Side-chain substitutions in a minibinder against an Aspergillus EthD domain-containing protein

The binder covered a surface of the Aspergillus EthD domain-containing protein formed by a helical stretch, the loop and strand following it, and a second loop from earlier in the chain. No experimental data underlie the structures or binding outcomes described here; both were computed.

Target sequence: MCDKSNLPTPKPLIRVSSFFTRHPSLSKADFDKYWREVHGPLVLNSKIYSEAKILQYSQVHNRQDLTEAAAKLGPRPLDFEWDACSEMYFHSWEDYEKFATSEEMRDVLGPDGARILCPERGVRVMVTLVDPLVASVL

Starting binder, 64 residues: GKEAFLEEARKEGYTEEEAEELYEFFKKYAENTGLDPDDPEVIESYLIFYGPAFREYARARRKQ

Initially, the binder's second helix lay against target Glu120, Gly122 and Arg124, while its third ran from target Arg106 past Pro119 to His23. Each candidate was made from the best design so far and compared with it. All substitutions were in the binder.

(1) Compared with the starting design, the binder carrying N32Q+E44W+F49Y+Y57R showed a large predicted loss of affinity. Asn32 had hydrogen-bonded to target Glu120 and Arg124, Glu44 and Phe49 had met target Arg106, and Tyr57 had touched target His23. No reliable complex emerged, and no single substitution could be blamed.

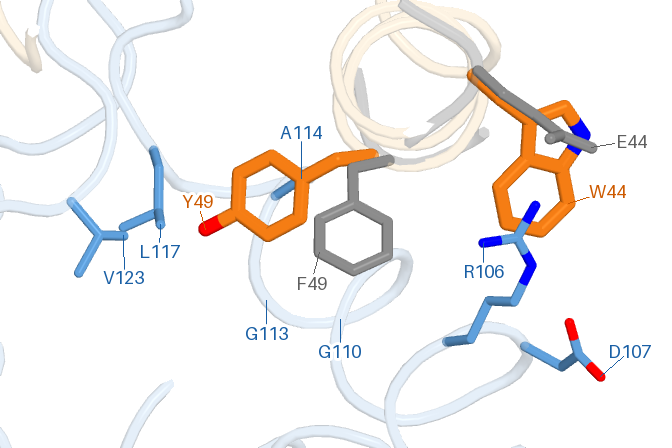
F49Y and E44W overlaid on the earlier pose near target Arg106 and Gly110, with old side chains gray, new ones orange and target residues blue. Only one of the repeated predictions is pictured each time, with dashes for its possible hydrogen bonds; the description keeps to bonds found in a majority of the models.

(2) The Y29R variant was predicted to be a much worse binder. Tyr29 had lain against target Glu120 and Gly122, sharing a backbone hydrogen bond with the former. Arginine could in principle keep that bond, so the uncertain placement of this candidate suggested that the ring itself mattered.

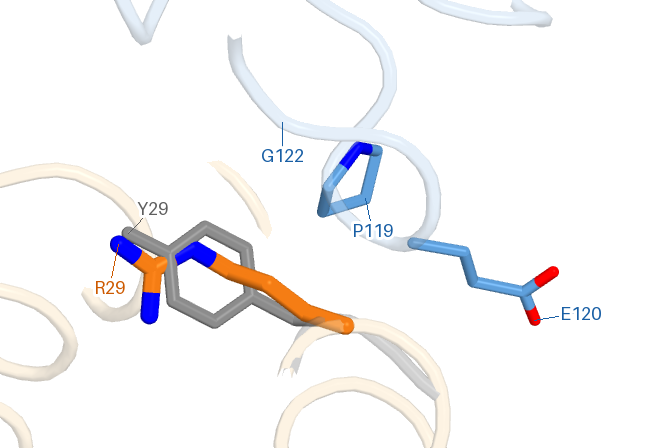
Y29R overlaid on the earlier pose near target Glu120 and Gly122.

(3) The modelled interaction suffered greatly with F25L+Y29R+E44L+R55A, and no dependable pose was found. Phe25 had touched target Glu120 and Glu44 had paired with target Arg106, whereas Arg55 had lacked a steady partner. Y29R, damaging alone, may have sufficed to explain the loss.

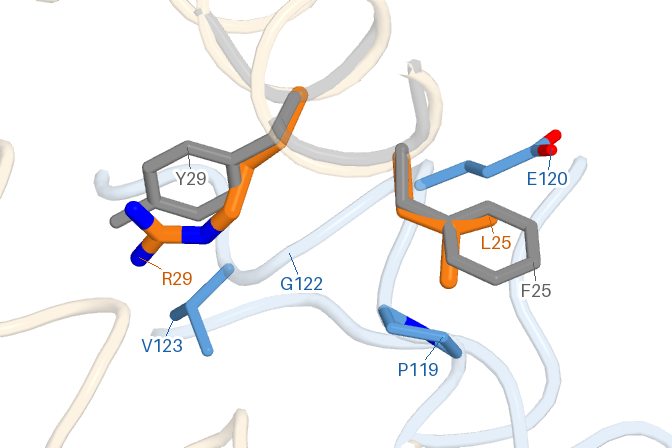
Y29R and F25L overlaid on the earlier pose near target Pro119 and Glu120.

(4) The binder with F25I+Y29I+E44R+Y50F was expected to bind far less avidly. It lost two rings beside target Glu120, put a like charge opposite target Arg106, and removed the hydroxyl from Tyr50, which had covered target Ala114 and Pro119. Its position was unresolved, and these effects could not be separated.

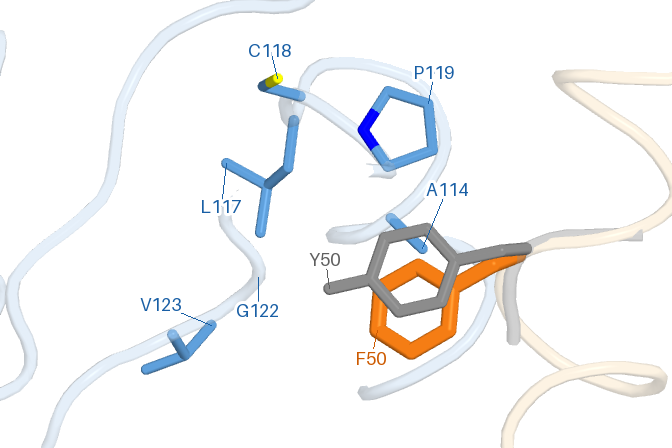
Y50F overlaid on the earlier pose near target Ala114 and Pro119.

(5) The binder bearing E44H underperformed the best design so far in the prediction. Glu44 had formed a salt bridge with target Arg106, which a largely neutral histidine could not reproduce. This plausibly explained the decline, although the new pose was too uncertain to confirm it.

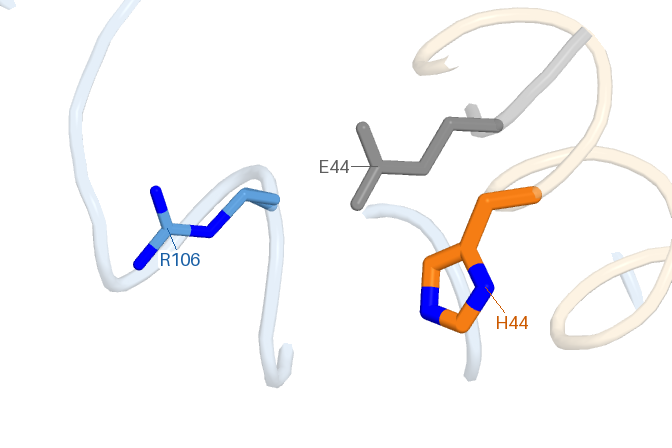
E44H beside target Arg106.

(6) The candidate carrying K28E+I48L+Y50W+E56D showed a large computed loss of affinity and no trustworthy pose. Lys28 had touched target Glu120, which a glutamate might repel. The other substitutions reshaped side chains that had met target Arg106 (Ile48), Ala114 and Pro119 (Tyr50), and Arg115 (Glu56).

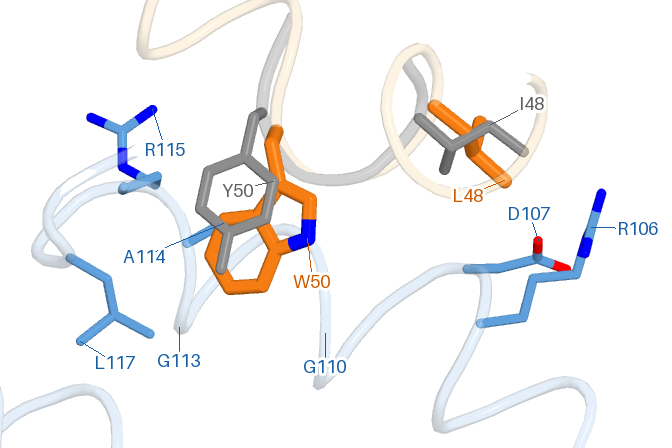
Y50W and I48L overlaid on the earlier pose near target Arg106 and Ala114.

(7) The F25L variant was predicted to be a better binder and became the best design so far. Leucine rested against target Glu120 as phenylalanine had, so the contacts did not explain the gain. A smaller, more flexible side chain may have fitted this loop more easily.

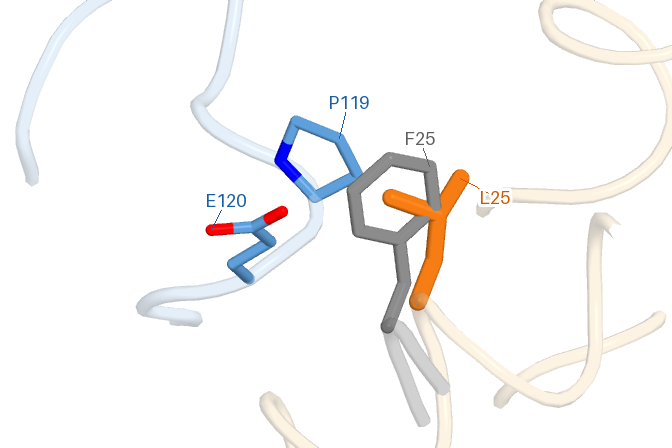
F25L beside target Pro119 and Glu120.

(8) The predicted interaction suffered greatly with T33E. Thr33 had only grazed target Arg121, Gly122 and Arg124, yet the variant could not be placed reliably. Despite the nearby arginines, a longer, charged side chain may have been hard to accommodate.

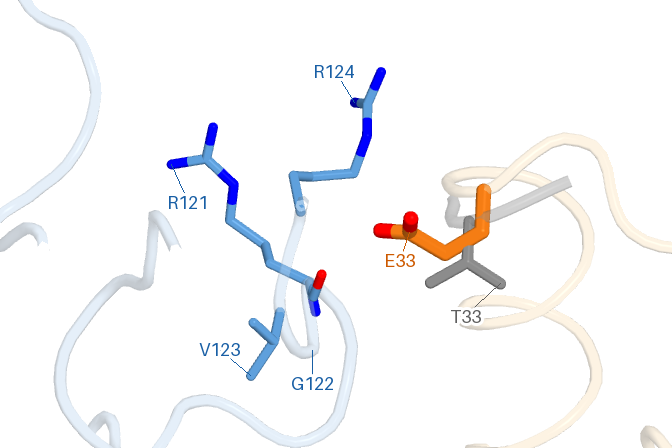
T33E beside target Arg121, Gly122 and Arg124.

(9) The binder with K27R+L35V+F49Y+F54N was expected to bind far more avidly and was carried forward. Phe54 had lacked a steady partner, but Asn54 hydrogen-bonded to target His23 and touched Pro119. Binder Tyr57 additionally reached target Pro24 and Pro119, and binder Arg61 formed a salt bridge with target Glu120. Tyr49 kept the old ring's contacts except target Met105, the salt bridge from binder Glu56 to target Arg115 disappeared, and positions 27 and 35 stayed uninvolved. F54N was a plausible contributor but was never tested alone.

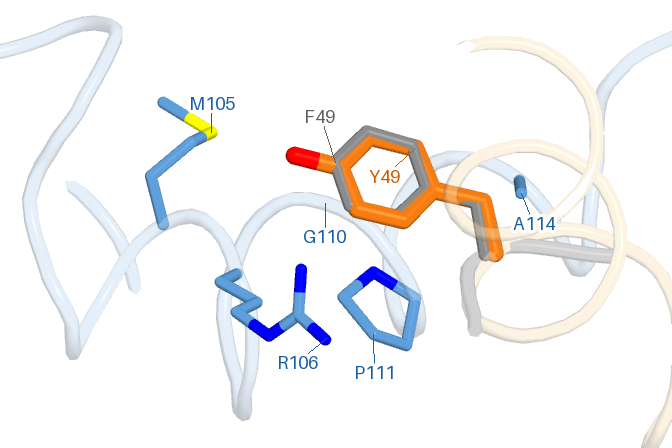
F49Y beside target Met105, Arg106, Gly110 and Pro111.

(10) The binder bearing K28H+N32Q+E44Q+Y57M fell far short of the best design so far in the prediction, with no credible pose. It altered Lys28 and Asn32, both partners of target Glu120, neutralized Glu44 opposite target Arg106, and removed the ring spanning target His23, Pro24 and Pro119. Any of these could have contributed.

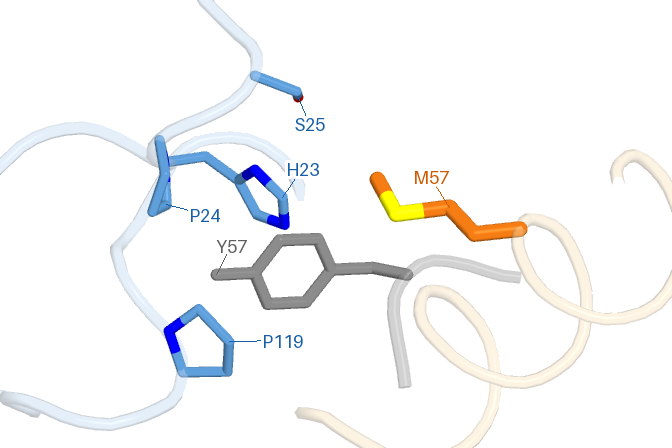
Y57M overlaid on the earlier pose near target His23, Pro24 and Pro119.

(11) The candidate carrying R10K+E41K+S45K+Y49F showed a predicted gain in affinity and became the best design so far. The restored Phe49 regained target Met105, perhaps because a ring without a hydroxyl better suited that nonpolar neighbour, and binder Thr33 settled against target Gly122. The lysines, like their predecessors, made no steady contact, although indirect effects remained possible.

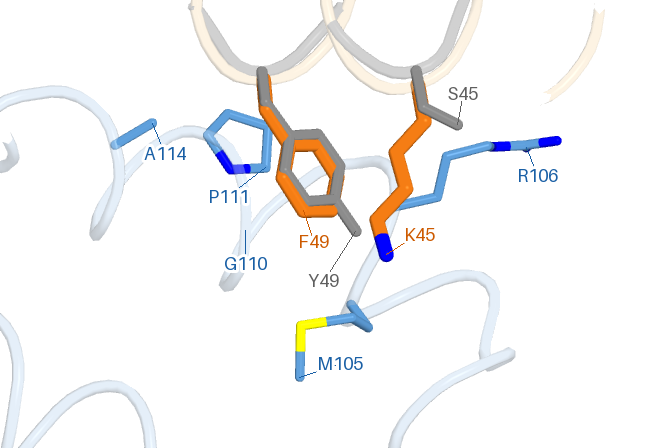
Y49F and S45K near target Met105, Arg106 and Pro111.

(12) The F49S variant was predicted to be a much worse binder. Phe49 had covered target Met105, Arg106, Gly110 and Pro111, whereas serine held no steady contact. The binder shifted, Leu25 left target Pro119 and Glu120, and Tyr29 lost its backbone hydrogen bond, suggesting that a ring at position 49 anchored both helices.

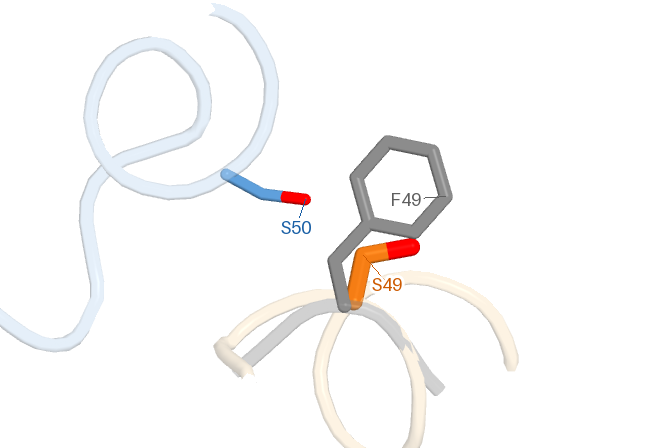
F49S near target Ser50, with the old binder overlaid on the new pose.

(13) The modelled interaction suffered greatly with L25Y. Tyrosine still touched target Pro119 and Glu120, but binder Thr33 lost target Gly122, Phe49 lost target Met105, and Asn54 lost its hydrogen bond to target His23. As with phenylalanine earlier, a bulky ring seemed to fit less well than leucine.

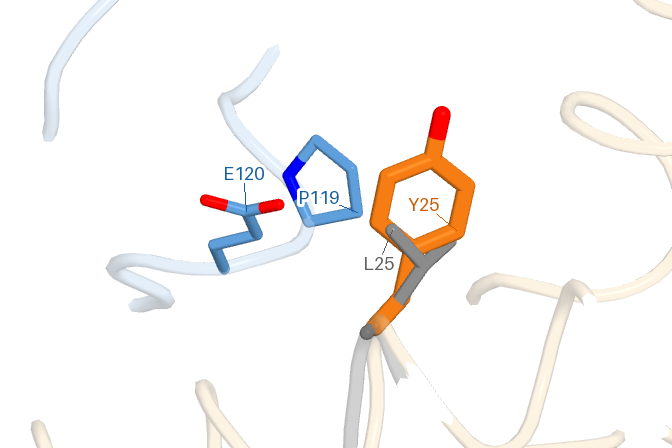
L25Y beside target Pro119 and Glu120.

(14) The binder with K28Y+Y29H+Y46L+Y57V was expected to bind far less avidly, and its placement was uncertain. It gave up the salt bridge Lys28 had by then formed with target Glu120, along with three tyrosines lining the target's Pro119 loop. Their individual contributions were not resolved.

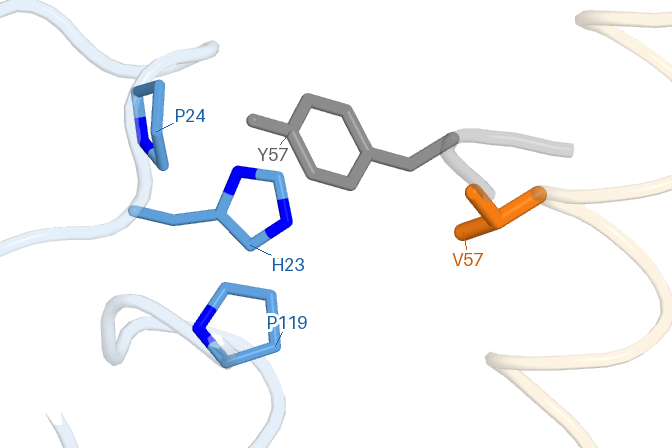
Y57V overlaid on the earlier pose near target His23, Pro24 and Pro119.

(15) The binder bearing Y46Q markedly underperformed in the prediction and yielded no reliable complex. Tyr46 had hydrogen-bonded to the backbone of target Pro119. Glutamine can also donate a hydrogen bond, but probably lacked the necessary reach and rigidity.

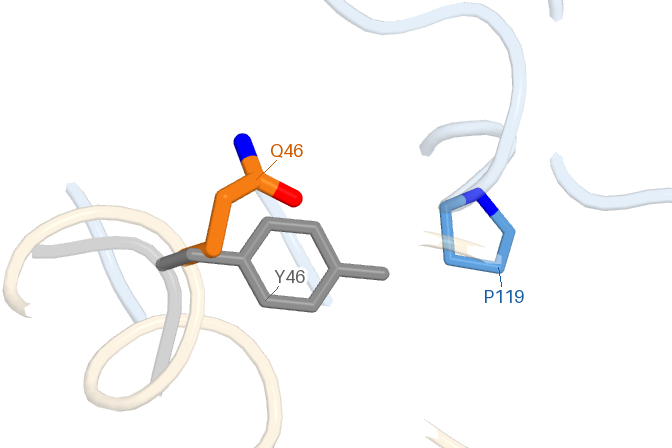
Y46Q overlaid on the earlier pose near target Pro119.

(16) The candidate carrying L25F+K28Y+Y50F+Y57M showed a large predicted loss of affinity, with no settled pose. It restored the less favored Phe25, removed the charge pairing with target Glu120, and altered both tyrosines resting on target Pro119. Only the exchange at position 25 had been examined alone.

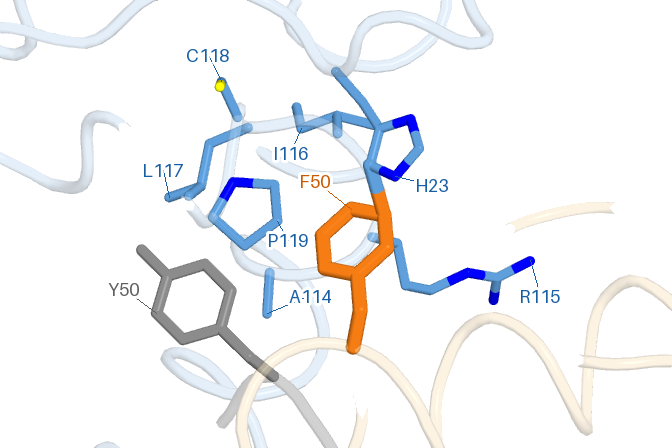
Y50F near target Ala114 and Pro119.

The best design overall was candidate 11, which differed from the start by R10K+F25L+K27R+L35V+E41K+S45K+F54N. It was predicted to bind far better than the starting design, with a confidently modelled interface.

Final sequence: GKEAFLEEAKKEGYTEEEAEELYELFRKYAENTGVDPDDPKVIEKYLIFYGPANREYARARRKQ

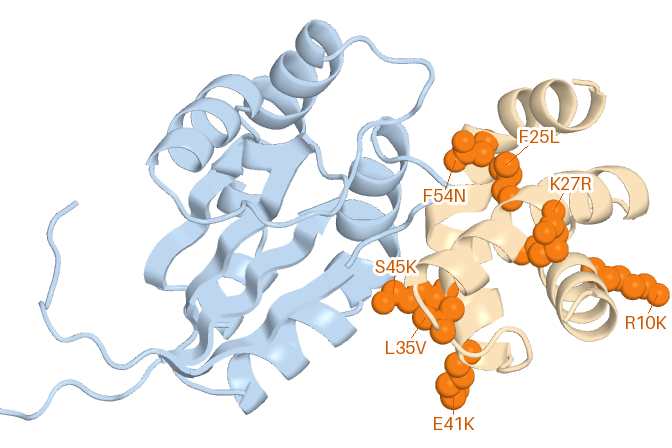
The final complex, with the target pale blue, the binder pale orange and side chains differing from the start as orange spheres.

The predictions favored a binder that enclosed target Pro119 and Glu120 while anchoring an aromatic ring, preferably Phe49, over target Met105 to Pro111. Single substitutions supported compact, nonpolar Leu25, aromatic Tyr29, small Thr33 and hydrogen-bonding Tyr46. They also supported acidic Glu44 early on, although its salt bridge was absent from the final model.

With less direct evidence, the predictions favored basic Lys28 and Arg61 around target Glu120, Asn32 bonding to its backbone, Asn54 bonding to target His23, and Tyr50 and Tyr57 against Pro119. Nonpolar Ile48 and Ala53 completed the interface at target Arg106 and Arg115. The changes to avoid were a ring at binder position 25, arginine at 29, glutamate at 33, histidine at 44, glutamine at 46 and a small polar residue at 49.